The target is a RelE/StbE family addiction module toxin.

Target sequence: MAYEIIWQPRATNAAVRFLQEDPQGLAAVYEAVDALGEDPRPRGSFAFGSTDIRRLHVGDYRVLYVIEEAVIRIIVTSLGRVPG

Starting nanobody sequence: QVQLVESGGGMVQPGGSLRLSCAASGFNFSNKRMSWVRRAPGKGPEWVSDIHVRSGETMYADSVKGRFTISRDNAKNTLYLQMNSLKPEDTALYYCARLILERKKLTLHWGQGTQVTVSS

Predicted structure:
Amino acid sequence: MAYEIIWQPRATNAAVRFLQEDPQGLAAVYEAVDALGEDPRPRGSFAFGSTDIRRLHVGDYRVLYVIEEAVIRIIVTSLGRVPG
Amino acid sequence: QVQLVESGGGMVQPGGSLRLSCAASGFNFSNKRMSWVRRAPGKGPEWVSDIHVRSGETMYADSVKGRFTISRDNAKNTLYLQMNSLKPEDTALYYCARLILERKKLTLHWGQGTQVTVSS
């Protein structure tokens, strides 16, 4: 059973802003985050304080998320873009 | 073809209520995260609310939390936004929206919008 992806308000607001500026980069982010449902700890994901609190690297973007294994959910907590 | 048709907008006084509807067709509505987005005069789009698929988890922008309620009826392919305690700042064109990924391009698909005007 795939994990359900839940986007918290901070992450959603960032995604809406980035979509206007960089629709192709956001497409890559959306694909990578969606793939977390099948593989919550992929190679591009790094532990951020614990094995359940992760940072996913997608191009210039960094996605912070939390794995809630007991309820089979992934909570996307923030989305940022690093300076080029 | 994907269609989103918003309705239920109108003019109300501050403190009033409205219920927006969005009729969806051309895709499997029941398995898609759906959103409400609004655009005030002279401003860019502002995300308002999401409803997720499996859990039904709902999220709200801080500016509307506690006043607005998103819901869906998968049998009718309809998304709703119940808006209570309306303020002049809520005046905007309201869209229901869905993200579409095709050919490595992510686009926000939305309908024509429904106007909400809150004025005394």

Every structure and outcome here is computed, and none comes from a measurement.

## Round 1: Val53Pro

Problem: What does Val53Pro, in the binder's CDR2, do to the starting design?

Solution: The variant is predicted to bind better and becomes the incumbent. The backbone of Val53 hydrogen-bonds to target Glu4, whereas proline only grazes that residue, and binder Arg54 also loses its salt bridge to it. These contacts do not explain the gain; perhaps proline stiffens the loop in a useful shape.

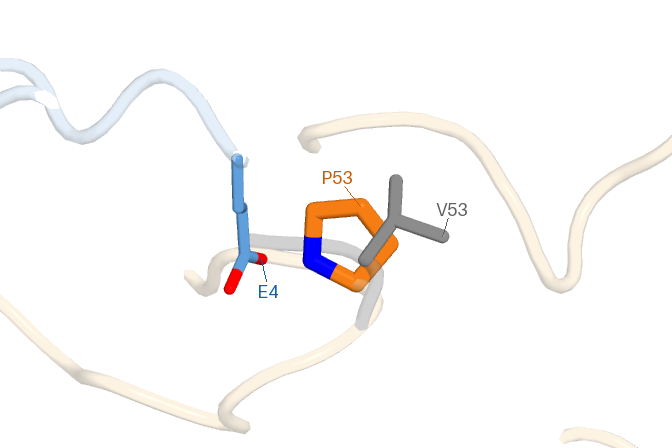
Val53Pro beside target Glu4, with the old side chain in gray, the new one in orange and the target in blue. Only one of the repeated predictions is pictured each time, with dashes for its possible hydrogen bonds; the discussion ignores those that don't recur across predictions.

## Round 2: Arg33Val

Problem: How does the binder take Arg33Val, which puts a short hydrophobic side chain in CDR1?

Solution: It ranks far lower, and Arg33 stays. The arginine rests against target Trp7 and hydrogen-bonds to target Thr12. The variant has no reliable modelled complex, but valine probably lacks the reach for the first contact and has no polar group for the second.

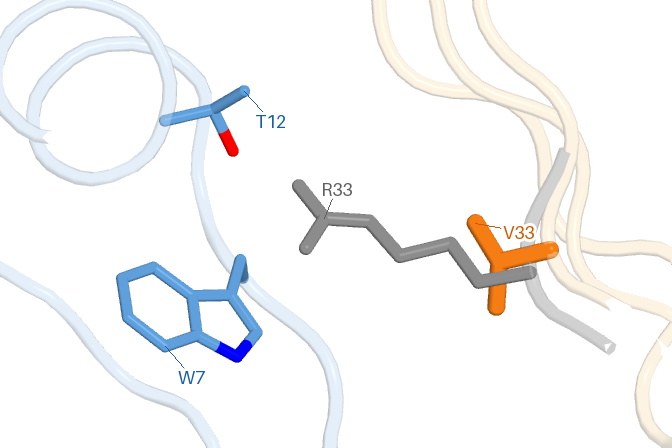
Arg33Val with target Trp7 and Thr12.

## Round 3: Ser55Gly

Problem: Ser55Gly removes a small side chain from CDR2. What follows?

Solution: A large predicted loss follows, so serine is kept. Binder Ser55 hydrogen-bonds to target Glu4 through both backbone and side chain. The glycine variant cannot be placed with confidence, possibly because it gives up the hydroxyl and loosens the loop at the same time.

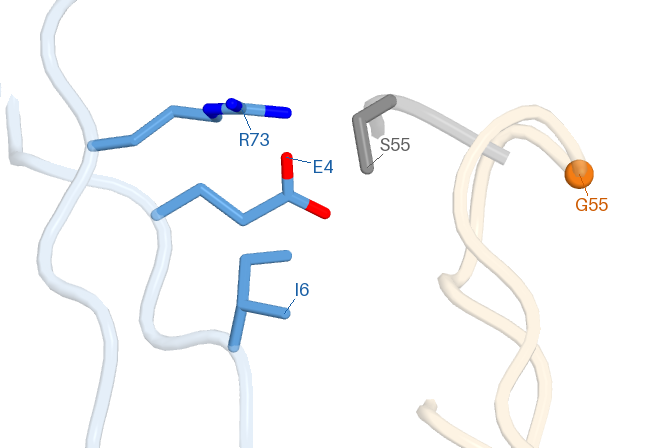
Ser55Gly laid onto the incumbent's pose, near target Glu4, Ile6 and Arg73.

## Round 4: Arg54Asp

Problem: What happens when Arg54Asp reverses a charge in CDR2?

Solution: The design is expected to be a much weaker binder and is set aside. Binder Arg54 lies against target Glu4, bonds to it through its own backbone, and hydrogen-bonds to the backbone of target Ala2. No dependable pose emerges with aspartate, which is shorter and may be repelled by Glu4.

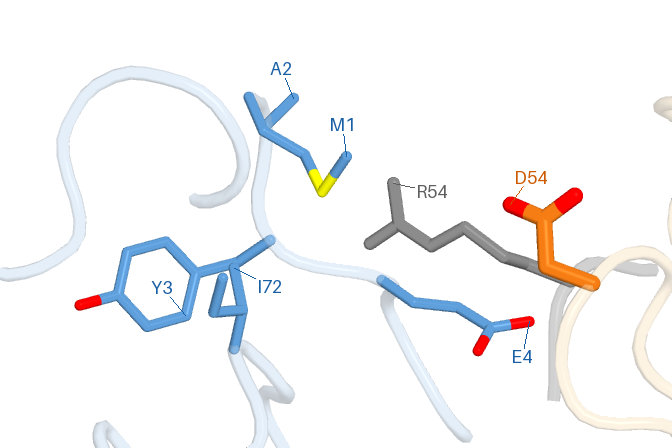
Arg54Asp superimposed on the incumbent's pose, with target Ala2, Tyr3, Glu4 and Ile72.

## Round 5: His52Gln

Problem: His52Gln exchanges a CDR2 ring for a flexible amide. Where does it rank?

Solution: It ranks lower, and histidine remains. Binder His52 sits against target Ile6 and hydrogen-bonds to the backbone of target Trp7, both in a strand. The variant's placement is uncertain. Since glutamine can also form hydrogen bonds, the result suggests that the flat ring itself matters.

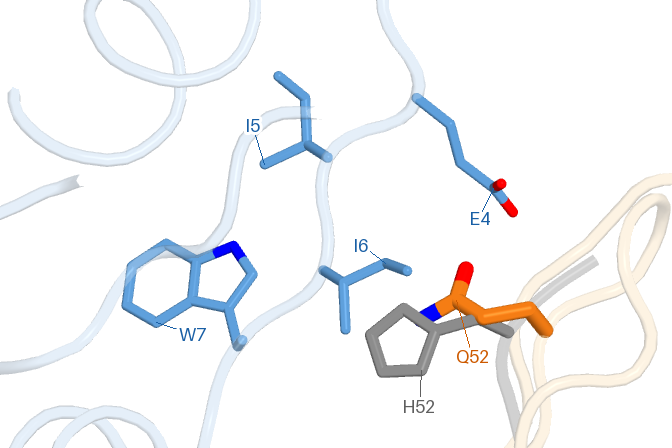
His52Gln beside target Glu4, Ile5, Ile6 and Trp7.

## Round 6: His52Arg

Problem: What about His52Arg, which brings a long, positive side chain to the same position?

Solution: This variant is predicted to bind far more weakly and is dropped. It yields no trustworthy pose to compare with histidine's hold on target Ile6 and Trp7. Arginine may be too long, or its charge too costly to bury, so close to the target's backbone.

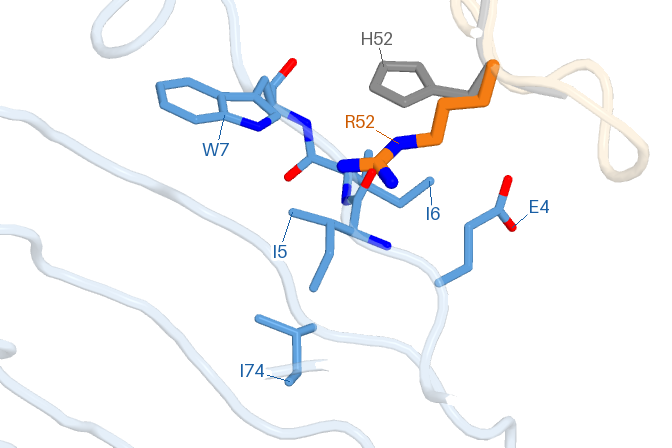
His52Arg laid onto the incumbent's pose, with target Ile6, Trp7 and Ile74 among the residues shown.

## Round 7: Leu99Phe

Problem: In CDR3, how does the larger, aromatic side chain of Leu99Phe fare?

Solution: It brings a large predicted gain and joins Pro53 in the incumbent. Leucine contacts target Tyr30, while phenylalanine reaches both Tyr30 and Leu19, plausibly filling this hydrophobic, helical surface more completely.

Contacts also appear elsewhere and may contribute. Binder Arg33 hydrogen-bonds to target Tyr30, binder Met59 meets target Gln8, and binder Lys105 meets target Pro23.

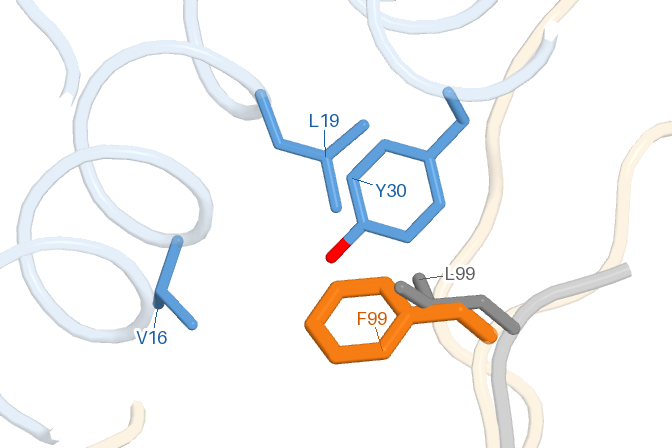
Leu99Phe with target Val16, Leu19 and Tyr30.

## Round 8: Leu106Ile

Problem: Leu106Ile moves the branch point of a CDR3 side chain. What is the effect?

Solution: The design is predicted to bind worse, so Leu106 stays. Both isomers contact target Leu19, Leu26, Ala27 and Tyr30. Isoleucine leans on target Pro23 but loses leucine's backbone-to-backbone hydrogen bond with it, and binder Phe99 parts from target Leu19. Branching nearer the backbone may disturb how the two binder residues fit together.

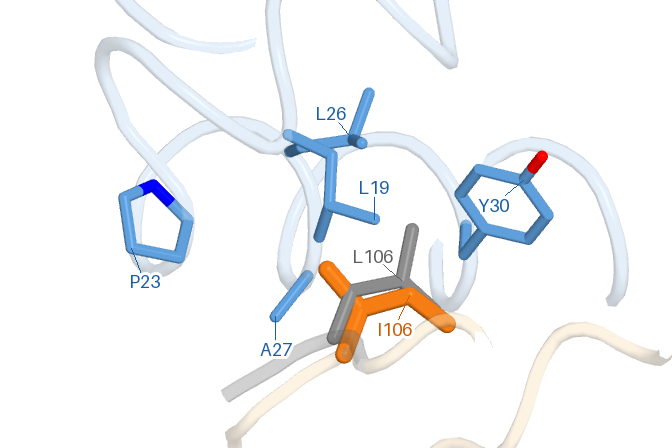
Leu106Ile among target Leu19, Pro23, Leu26, Ala27 and Tyr30.

## Round 9: Pro53Asn

Problem: How does Pro53Asn, a polar substitution in CDR2, compare with the incumbent?

Solution: It ranks lower, and proline is retained. Either residue only brushes target Glu4, so direct contacts offer no explanation. Proline has now outranked both valine and asparagine, which is consistent with a role in shaping the loop.

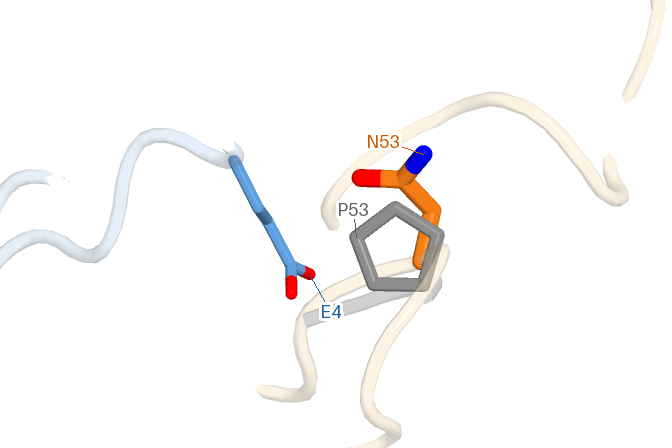
Pro53Asn next to target Glu4.

## Round 10: Ser55Gln

Problem: What comes of lengthening a polar CDR2 side chain with Ser55Gln?

Solution: Predicted binding is about the same, and the incumbent keeps serine. Glutamine preserves the backbone hydrogen bond to target Glu4. In place of serine's side-chain bond, it lies against Glu4 and bonds to the backbone of target Val71 and Ile72. The trade appears even, whereas glycine has no side chain with which to compensate.

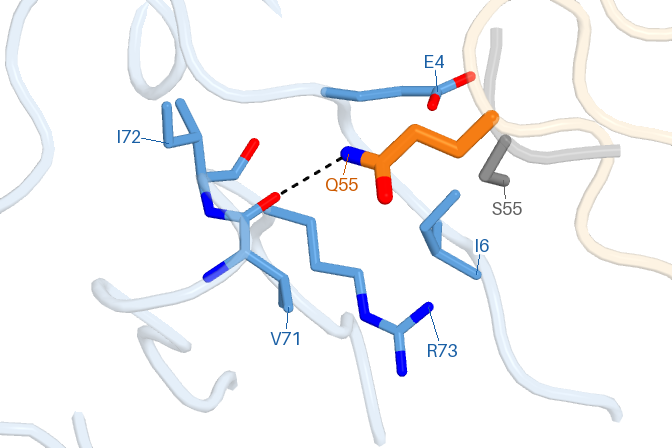
Ser55Gln with target Glu4, Val71 and Ile72.

## Round 11: Asp50Arg

Problem: Asp50Arg changes both size and charge at a CDR2 position. How does the design respond?

Solution: It is predicted to bind far worse, leaving Asp50 in place. Aspartate makes only glancing contact with target Thr12, and the variant has no credible pose, so contacts say little. Arginine might crowd the interface or repel the binder's own Arg33.

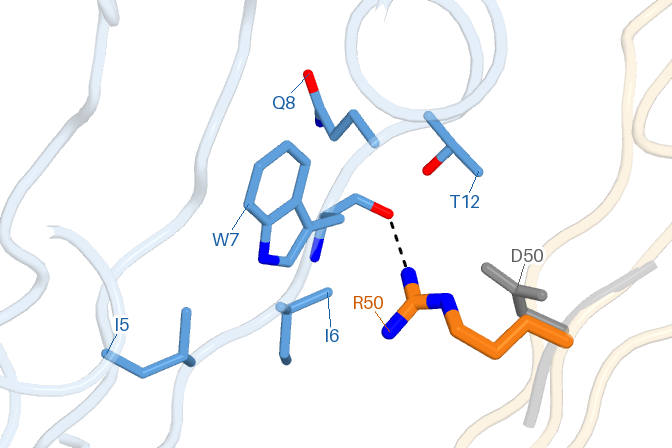
Asp50Arg overlaid on the incumbent's pose, near target Trp7, Gln8 and Thr12.

## Round 12: Glu57His

Problem: Which way does the prediction move when Glu57His replaces an acid in CDR2?

Solution: The result is a predicted loss, and glutamate stays. Binder Glu57 contacts target Ile6 and forms a salt bridge with target Arg73. Histidine touches both and hydrogen-bonds to Arg73, but a mostly neutral ring probably cannot match the attraction of opposite charges.

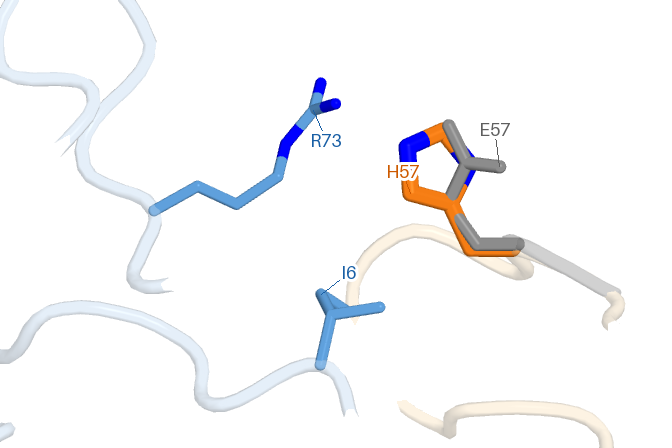
Glu57His with target Ile6 and Arg73.

## Round 13: His52Tyr

Problem: What does His52Tyr, with its larger ring, do in CDR2?

Solution: The variant is predicted to bind more tightly and becomes the incumbent. Tyrosine keeps the contact with target Ile6 and the hydrogen bond to the backbone of target Trp7, though not histidine's packing against Trp7. The contacts gained in round 7 by binder Arg33, Met59 and Lys105 also disappear.

The contacts therefore do not account for the gain. One possibility is that the larger ring covers Ile6 better while still supplying a hydrogen bond.

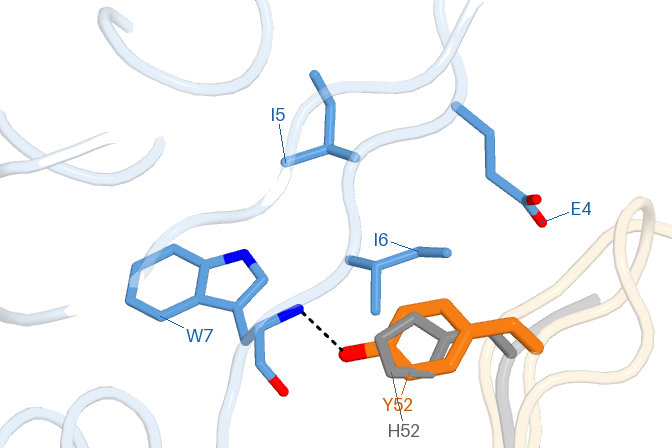
His52Tyr alongside target Glu4, Ile5, Ile6 and Trp7.

## Round 14: Asn28Thr

Problem: Asn28Thr swaps one polar residue for another in CDR1. Where does it rank?

Solution: It ranks about level with the incumbent and is not adopted. Neither residue keeps up any contact with the target, which probably explains the indifference.

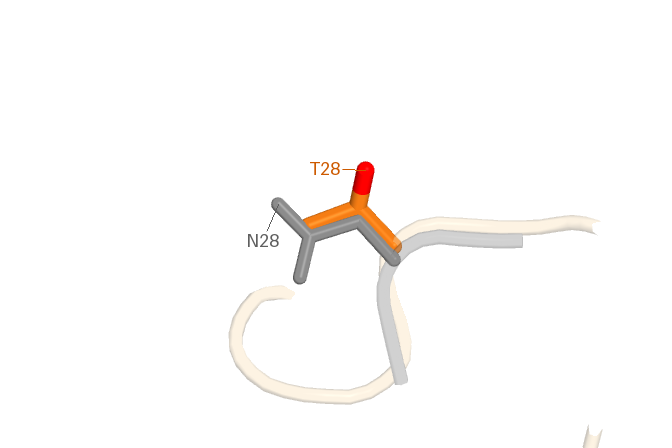
Asn28Thr, with no target residue close enough to draw.

## Round 15: Tyr52Leu

Problem: How does Tyr52Leu, which makes this CDR2 position aliphatic, turn out?

Solution: A much weaker binder is expected, so tyrosine remains. The variant's pose is unresolved. Leucine could in principle lie against target Ile6, but its side chain cannot hydrogen-bond to the backbone of target Trp7. Taken with glutamine and arginine, this suggests that the position needs a ring and a polar group together.

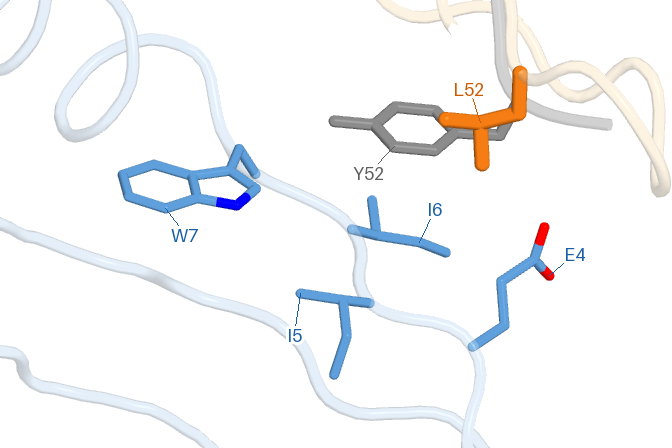
Tyr52Leu near target Glu4, Ile5, Ile6 and Trp7.

## Round 16: Lys104Asp

Problem: What is the effect of Lys104Asp, a charge reversal in CDR3?

Solution: Predicted binding is essentially unchanged, and Lys104 stays. Lysine skims target Ala27 and Glu31, while aspartate skims target Gln24 and Ala27. Target Pro23 regains its contact with binder Lys105 and its backbone hydrogen bond with binder Leu106, without evident benefit. Position 104 seems too peripheral for its charge to matter much.

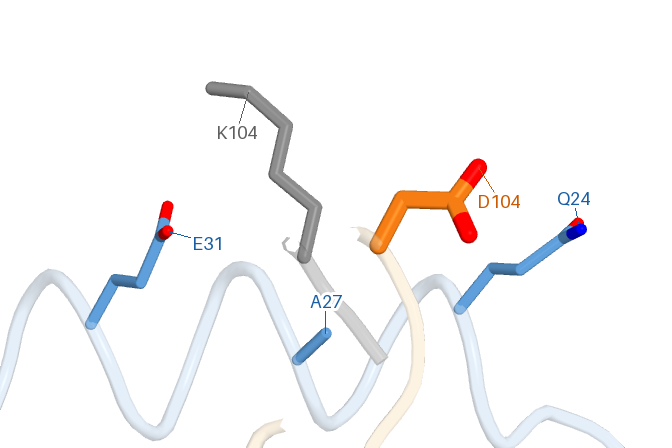
Lys104Asp with target Gln24, Ala27 and Glu31.

## What the predictions favor

The best design carries His52Tyr/Val53Pro/Leu99Phe and is predicted to bind far better than the start, with a confidently modelled interface.

Final sequence: QVQLVESGGGMVQPGGSLRLSCAASGFNFSNKRMSWVRRAPGKGPEWVSDIYPRSGETMYADSVKGRFTISRDNAKNTLYLQMNSLKPEDTALYYCARFILERKKLTLHWGQGTQVTVSS

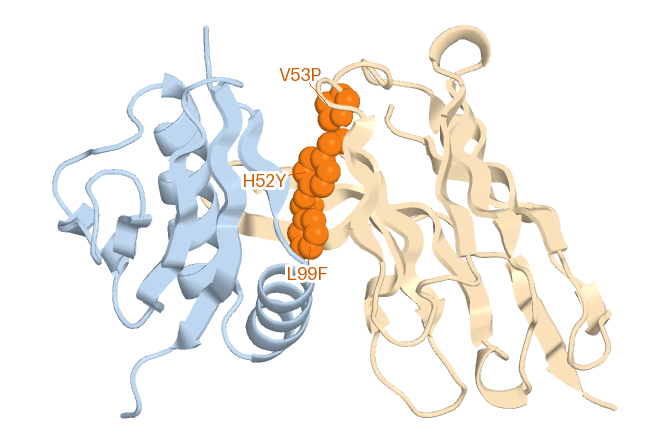
The final complex, with the target in pale blue, the binder in pale orange and the side chains that differ from the start as orange spheres.

Along the target's strands, the predictions favor a CDR2 that combines packing with hydrogen bonds. That means a polar aromatic ring at binder position 52, preferably tyrosine, followed by Pro53, Arg54 and either serine or glutamine at 55. Binder Glu57 supplies the opposite charge for target Arg73, and in CDR1, Arg33 spans target Trp7 and Thr12.

On the helical surface they favor well-fitted hydrophobic side chains. Binder Phe99 and Leu106 share target Leu19 and Tyr30. Binder Leu101, Met59 and the framework residues Pro45 and Trp47 also contact the helices, although no round tests them.

The predictions disfavor leucine, glutamine or arginine at binder position 52, valine at 33, glycine at 55, histidine at 57, isoleucine at 106 and charge reversal at 50 or 54. Positions 28 and 104 tolerate the substitutions tried, but as 50 and 53 show, scant contact with the target does not make a position safe to change.